The target was a bacterial YlxR domain-containing protein, or possibly one domain of it: MPSVITRTCCACGAKLPQAEMRRISTKNGGNPNIDSGRKGAGRGAYLCFDAACVSKALQRKSLERALKLQNPLSNEFKNALRNAQ

The starting binder was an antibody Fv: VH: EVQLQESGPSLVKPSQTLSLTCSVTGDSITRREWSWIRKFPGNKLEYMGYIFAYLRTNYHPSLKSRISITRDTSKNQYYLQLNSVTTEDTATYYCARYLLYYWGQGTSVTVSS VL: DIVLTQSPATLSVTPGDSVSLSCRASQSVLDELHWYQQKSHESPRLLIKYASQRVSGIPSRFSGSGSGTDFTLSINSVETEDFGMYFCQQTIDSVLTFGGGTKLEIK

Structure prediction before any mutation:
Amino acid sequence: MPSVITRTCCACGAKLPQAEMRRISTKNGGNPNIDSGRKGAGRGAYLCFDAACVSKALQRKSLERALKLQNPLSNEFKNALRNAQ
Amino acid sequence: EVQLQESGPSLVKPSQTLSLTCSVTGDSITRREWSWIRKFPGNKLEYMGYIFAYLRTNYHPSLKSRISITRDTSKNQYYLQLNSVTTEDTATYYCARYLLYYWGQGTSVTVSS
Amino acid sequence: DIVLTQSPATLSVTPGDSVSLSCRASQSVLDELHWYQQKSHESPRLLIKYASQRVSGIPSRFSGSGSGTDFTLSINSVETEDFGMYFCQQTIDSVLTFGGGTKLEIK
């Protein structure tokens, strides 16, 4: 079978197919976006869809570190992650 | 509309294995966490565990030696197996999607000789 | 394990009263504390997520507050449909736990 592209979850470290994870992207450390189409330019990080990984990422600032963000995540973005499907 | 429904035996003898099925419609079990919770007589809830991506599981430590949560993605079902049951395992068993927005109806299981 | 202690165990009230239910955690759970209602012969229903975020479709008489170790569920003007069990739950630890519950009953 053809191999699949795998990525590492920035919160839990699991290596999974990228289709099983959410991509978060930023342009030059600016405000991040949930990149549902995986078409966004700029630096990306991957996070499991699991709510436990979202919780861990927010608690440990995993996205800020992985994306090299200039500012902490906004509450609006945190809530978007927590409520995203 | 996401719906979950438990099925399985209502009576199990001590030392046997309890096996339950959760059938899911309206969502795919290939993502998110899918849980089993039980409520004992006396209204105490216990989070038994869950399964998520690539068959990764998280089990309550007190159950870890006896519990197995598995899934069949082609049937969109997931399963609870609890080995070596005793009367203390008598409870209502629920399947639920984590963070517990959607619950099954619950199924009452009695462990008795 | 993080122990969640709910008080009171039973709360007897008349419809129209306003009540507060307490949940105290044995260690900080930040805002990762959620509230459920379970009426007789029904499955639990999520009311409040992340301490204070009311779930869509839940009446505005329900509200949650607190952070860290001390949390409160408030019901402003209890209605007859509100009687039942109320549980808190934490999701900060990998070992997920519920509180022991508060029974809200008619006086």

The site spanned the target's loops around E20 and D50, the helical stretch from A51 to Q59, and the C-terminal region around R82 and Q85. Binder residues carry the prefix H: (heavy chain) or L: (light chain) and are numbered sequentially along each chain; unprefixed residues belong to the target. All structures and effects on binding were computed, and none was measured in a laboratory. Each variant was made from, and compared with, the best design so far, termed the baseline.

L:D31S with L:Y50F was judged a large loss for predicted binding. In CDR-L1 and CDR-L2 respectively, the aspartate had formed a salt bridge with R82 and the tyrosine had packed against it. Serine cannot supply that charge, although the variant had no reliable pose to confirm this explanation.

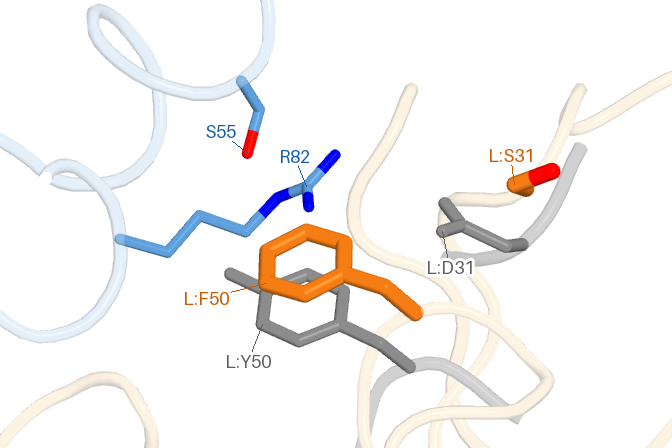
L:D31S and L:Y50F near S55 and R82, with old side chains in gray, new ones in orange and target residues in blue. Each close-up shows one of several predicted models, with close polar atoms joined by dashes; the text follows the consensus of the predictions, so the two can differ.

What H:R32T and H:F52D did was sharply reduce predicted binding. The CDR-H1 arginine had hydrogen-bonded to Q85, and the CDR-H2 phenylalanine had rested on D50. The complex could not be placed with confidence, but an aspartate facing D50 would plausibly be repelled.

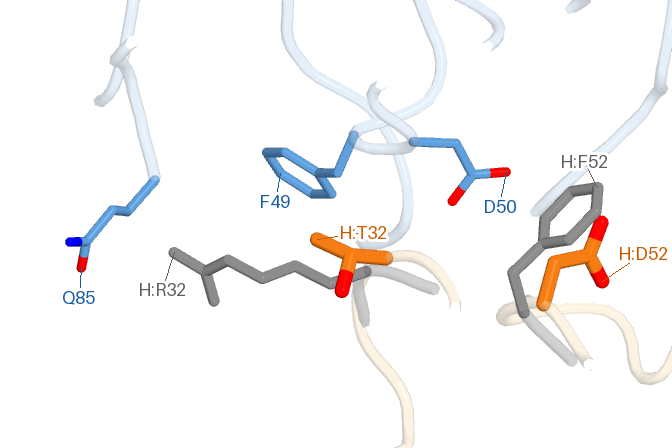
H:R32T and H:F52D laid onto the baseline pose, with F49, D50 and Q85.

The prediction for H:F52Q, H:Y54F and H:Y98D was a large loss. The original rings had covered D50 (H:F52), L16, P17 and E20 (H:Y54), and A51 (H:Y98, in CDR-H3). Exchanging two for polar groups may have removed too much packing, though no dependable pose emerged.

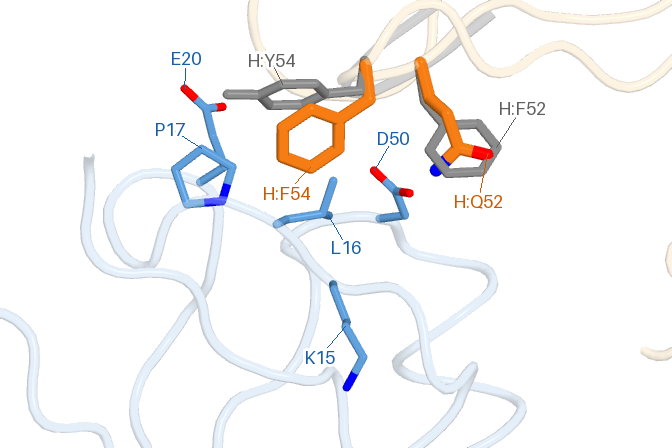
H:F52Q and H:Y54F laid onto the baseline pose, near L16, P17, E20 and D50.

The variant with H:A53R and L:S94R was predicted to bind better and became the baseline. Neither small residue had made steady contact. H:R53 now packed on F49, while L:R94 reached from CDR-L3 to lie against A52 and form a salt bridge with D50. These additions apparently outweighed the loss of contacts between H:E33 and D50, H:Y54 and P17, and L:K49 and N83.

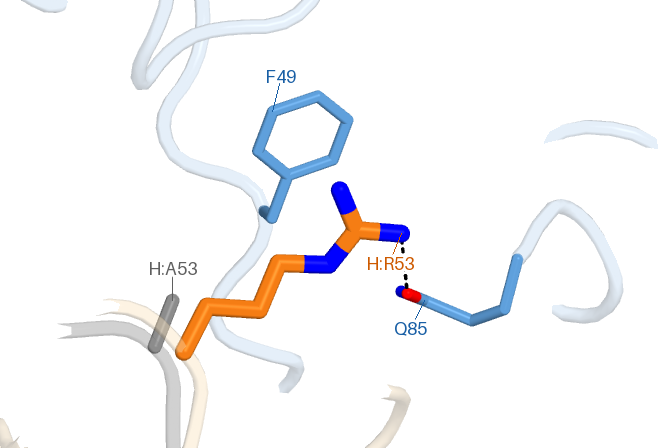
H:A53R near F49 and Q85, with the old binder laid onto the new pose.

Once L:V29I and L:I92L were introduced, the modelled interaction strengthened, and both were carried forward. Position L:29 made no steady target contact with either side chain, and the leucine at L:92 packed on Q59 as isoleucine had. The contacts did not explain the gain.

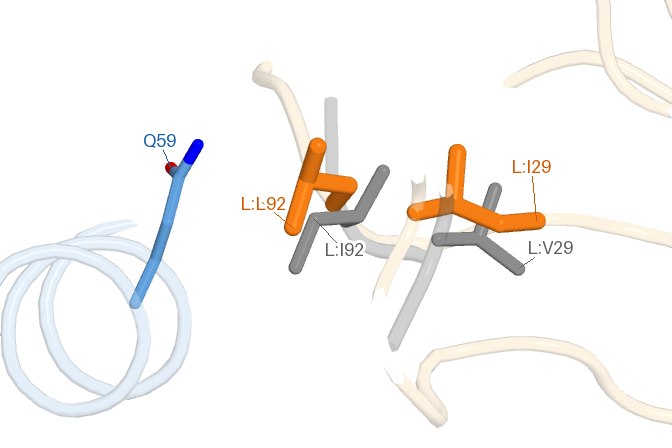
L:V29I and L:I92L, shown with Q59.

H:E33W, L:Y50D and L:L92Y together were judged much worse for predicted binding, with no trustworthy pose. H:E33 had sat near the like-charged D50, but it had also hydrogen-bonded to the backbone of A51. Tryptophan could not accept such a bond, and the other substitutions altered the packing partners of R82 and Q59.

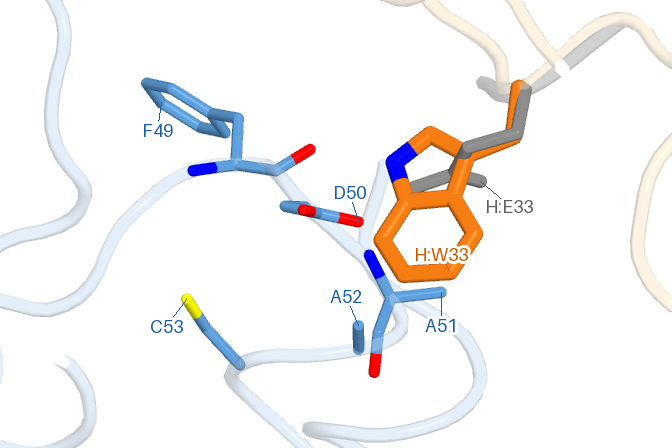
H:E33W laid onto the baseline pose, near D50, A51 and A52.

The effect of H:E33R, H:F52I and H:Y54N was to reduce predicted binding greatly. Arginine might have complemented D50, but it replaced the partner of the A51 backbone. Also removed were the H:F52 ring, by now against F49 and D50, and the H:Y54 ring, which touched E20 and hydrogen-bonded to the A19 backbone. Without a reliable pose, the cause remained open.

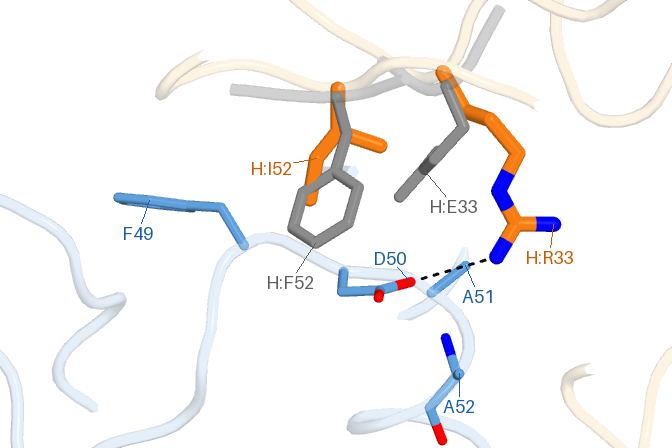
H:E33R and H:F52I near F49, D50, A51 and A52.

For H:F52R, H:Y54F and L:L30S, the computed verdict was a large gain, and this variant became the baseline. H:R52 kept the packing on D50 and added a salt bridge. H:F54 gave up the hydrogen bond to A19 but packed on both E20 and F49. L:S30 scarcely reached Q59, where leucine had packed, while the L:S28 backbone gained a hydrogen bond to that residue. L:L92 also reached K56, and H:R53 came near the like-charged R22. A second positive charge on D50 offered an attractive explanation, but the three substitutions were not separated.

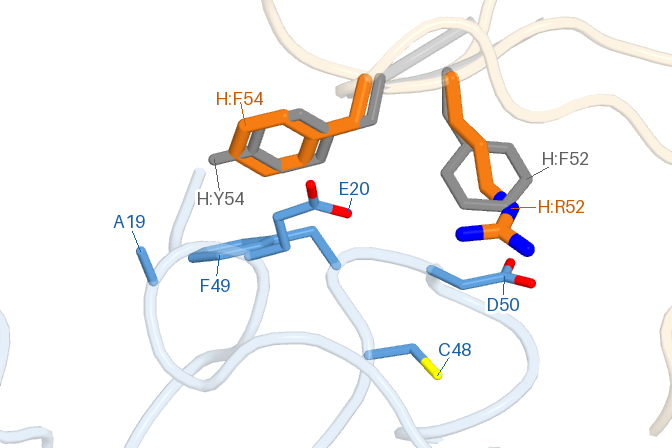
H:F52R and H:Y54F near A19, E20, F49 and D50.

The L:E32W and L:R94S variant was predicted to bind far worse. The CDR-L1 glutamate had hydrogen-bonded to S55 and formed a salt bridge with R82; tryptophan merely packed against S55, L58 and R82. Serine at L:94 lost both D50 and A52, and the pose shifted. New hydrogen bonds to N79 and N83 apparently could not make up for two missing salt bridges.

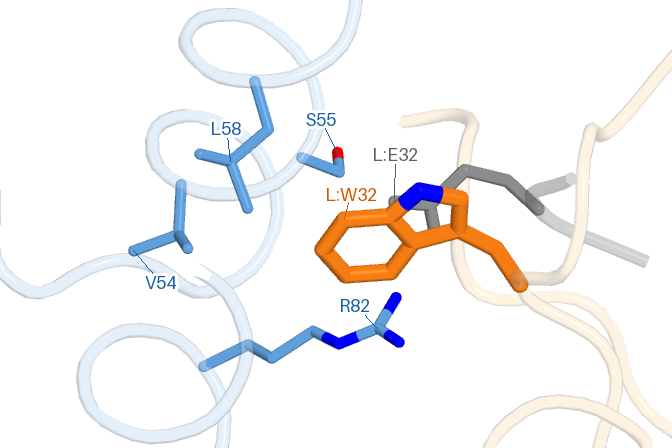
L:E32W near S55, L58 and R82.

With L:D31Y and L:R94W in place, the modelled interaction weakened greatly. The tyrosine made no steady contact, and the tryptophan only grazed A52. The salt bridges from these positions to R82 and D50 were both gone, suggesting that aromatic bulk was a poor replacement for complementary charge.

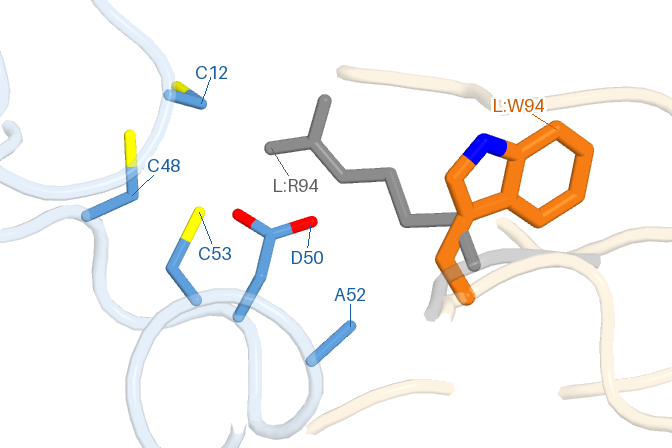
L:R94W near C48, D50, A52 and C53.

H:R31Q, H:R53K and H:F54E were judged a loss for predicted binding. Position H:31 only brushed Q85 before and after. Lysine at H:53 left the vicinity of R22 but also lost the packing on F49. Glutamate at H:54 still touched F49 but no longer E20, whose charge may have repelled it. A new hydrogen bond from H:N58 to D50 did not compensate.

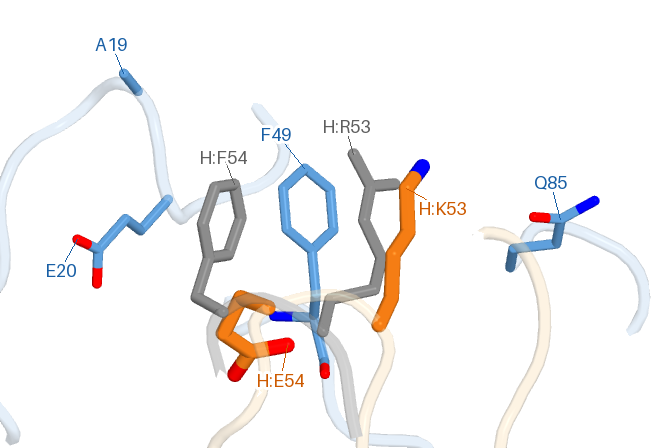
H:R53K and H:F54E near E20, F49 and Q85.

What H:I29V and L:T91G did was leave predicted binding about as it was, so the baseline stood. Position H:29 had no steady target contact in either form. Position L:91 hydrogen-bonded to S55 through its backbone, an interaction that glycine preserved.

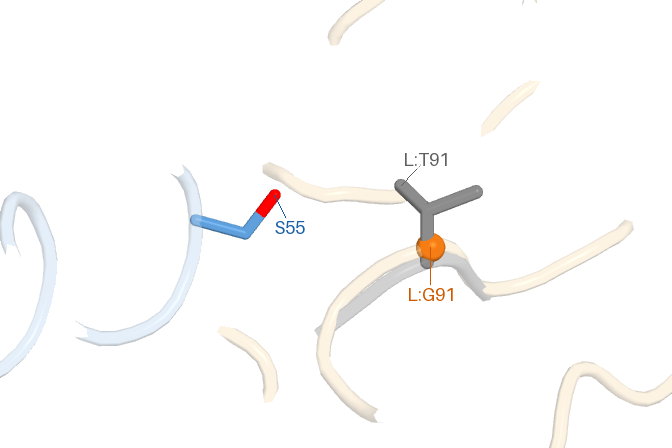
L:T91G, shown with S55.

The prediction for H:R32M, L:Y50P and L:L92I was a large loss. The replaced residues had packed on Q85, on R82, and on K56 and Q59, respectively. No convincing pose was obtained. Proline may have distorted CDR-L2 as well as removing the ring from R82, but its effect was not isolated.

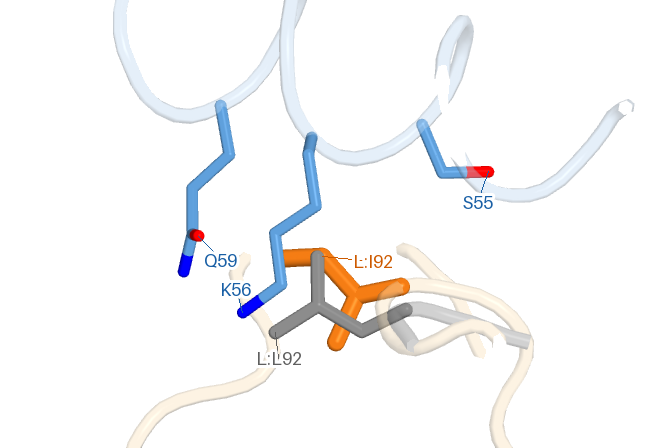
L:L92I laid onto the baseline pose, with S55, K56 and Q59.

The variant carrying H:Y50F and L:L92R was expected to bind far worse. H:Y50 had packed on D50 and hydrogen-bonded to it, whereas phenylalanine, lacking the hydroxyl, made no steady contact. L:R92 retained Q59 but lost K56, possibly through charge repulsion. The pose shifted, and although H:R32 and H:E33 gained backbone hydrogen bonds to the target, H:F54 left F49 and H:R56 lost its salt bridge with E20.

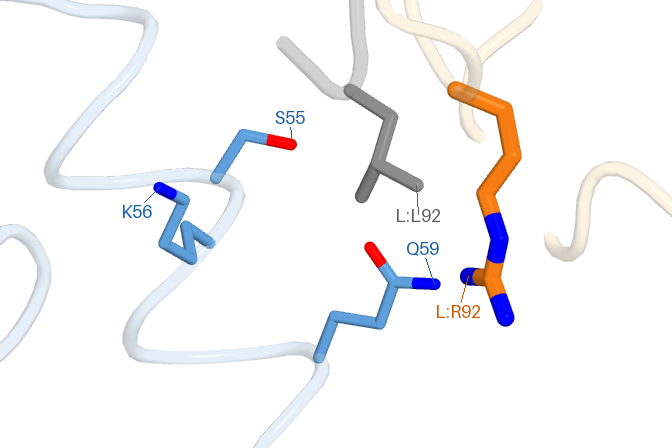
L:L92R near S55, K56 and Q59.

After H:R52H and L:D93F were introduced, the modelled interaction weakened. Histidine packed on F49 and D50 and hydrogen-bonded to the D50 backbone, but the salt bridge was lost, which may have mattered more. Position L:93 went from marginal contact with A52 and K56 to no steady contact, and the light chain's backbone hydrogen bonds to S55 and Q59 disappeared.

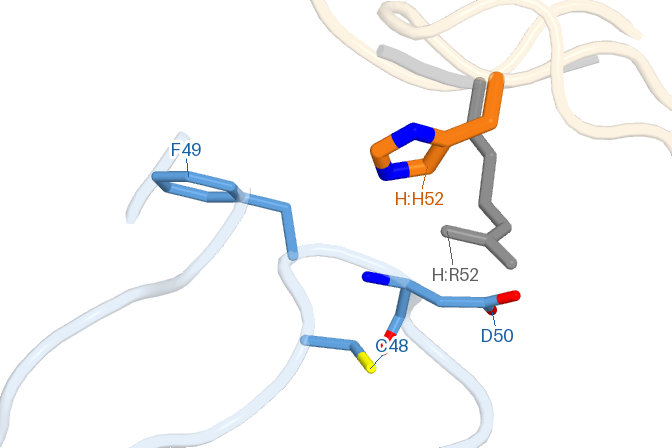
H:R52H near C48, F49 and D50.

H:R32L, H:R52F and L:Y50D were judged a large loss for predicted binding, and the pose became uncertain. The substitutions replaced the residue packed on Q85, removed a salt bridge to D50 and took the ring away from R82. Any attraction between the new aspartate and R82 was insufficient to rescue the combination.

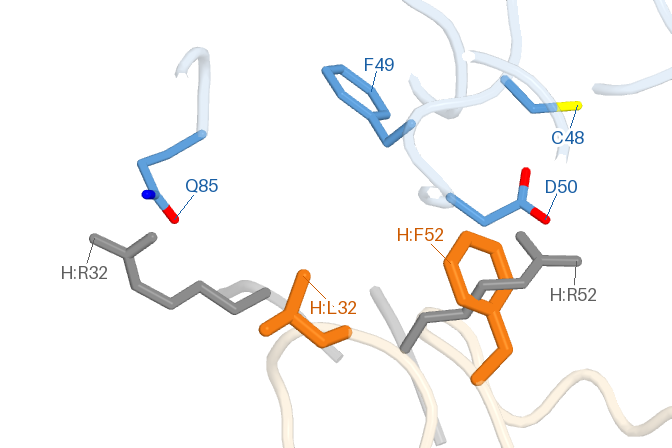
H:R32L and H:R52F near F49, D50 and Q85.

The effect of L:Y50F and L:R94A was a steep fall in predicted binding. Phenylalanine still packed on R82, whereas alanine lost the salt bridge to D50 and hardly reached A52. Packing on Q85 and K56 also lapsed. Together with the serine and tryptophan variants at L:94, this pointed to the arginine as important, although it was never replaced alone.

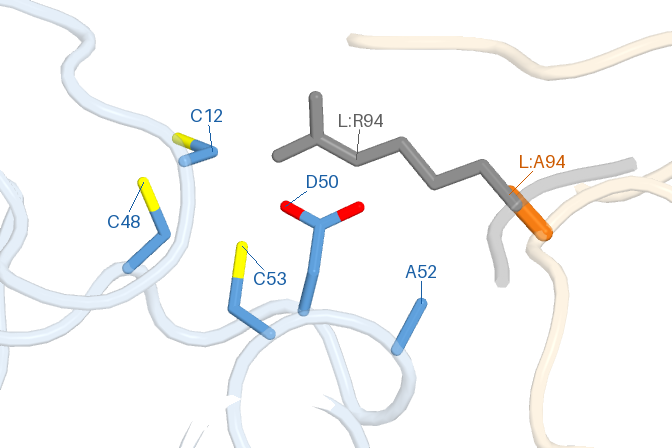
L:R94A near C48, D50, A52 and C53.

For H:R56I and H:N58Y, the computed verdict was a large loss. The CDR-H2 arginine had packed on L16 and formed a salt bridge with E20, while isoleucine only skimmed E20. Tyrosine lost the asparagine's slight contact with D50, and H:Y50 stopped packing there. Arginine probably suited H:56 because it offered both reach and positive charge.

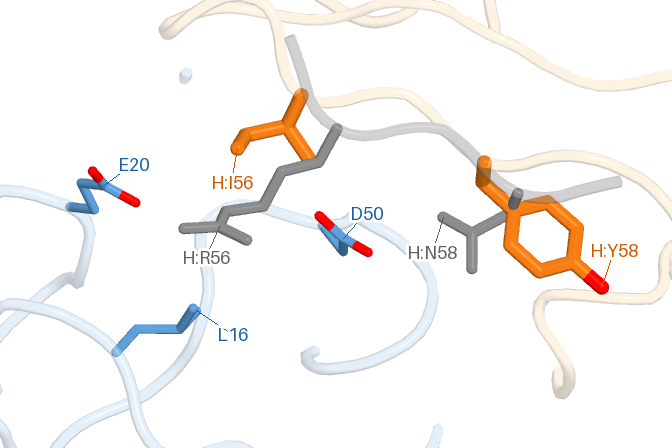
H:R56I and H:N58Y near L16, E20 and D50.

The best design overall carried H:F52R, H:A53R, H:Y54F, L:V29I, L:L30S, L:I92L and L:S94R. It was predicted to bind far better than the starting Fv, with moderate confidence in the modelled interface.

Its sequence was: VH: EVQLQESGPSLVKPSQTLSLTCSVTGDSITRREWSWIRKFPGNKLEYMGYIRRFLRTNYHPSLKSRISITRDTSKNQYYLQLNSVTTEDTATYYCARYLLYYWGQGTSVTVSS VL: DIVLTQSPATLSVTPGDSVSLSCRASQSISDELHWYQQKSHESPRLLIKYASQRVSGIPSRFSGSGSGTDFTLSINSVETEDFGMYFCQQTLDRVLTFGGGTKLEIK

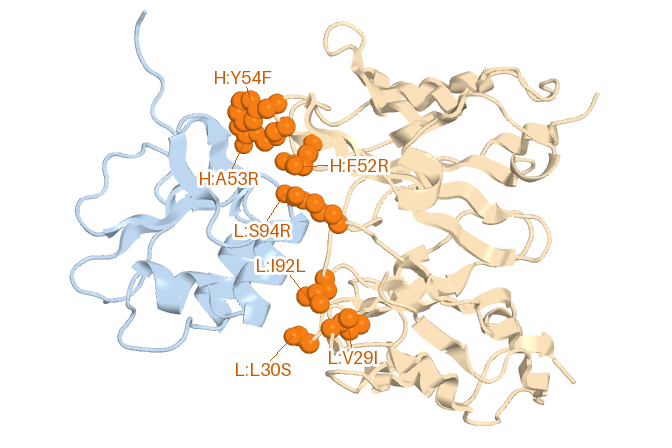
The final complex, with the target in pale blue, the binder in pale orange and side chains differing from the start as orange spheres.

The predictions favored a binder that matched the target's charges patch by patch. D50 was best met by arginines at H:52 and L:94 together with the tyrosine hydroxyl of H:50, and E20 by arginine at H:56. R82 called for the opposite charge, from L:D31 and L:E32, with an aromatic ring at L:50 alongside. Around these anchors, the favored design placed H:R53 and H:F54 on F49, H:E33 and H:Y98 on A51, H:R32 on Q85, and leucine at L:92 against K56 and Q59. The side chain at L:91, which bound through its backbone, appeared dispensable.

The predictions argued against trading salt bridges for aromatic bulk or small neutral residues, and against introducing acids beside D50 or E20 or a positive charge beside K56. Existing like-charge neighbors were not necessarily worth removing, since H:E33 and H:R53 also made other contacts and the variants replacing them fared worse. Because every variant combined substitutions, these preferences remain inferences about individual positions.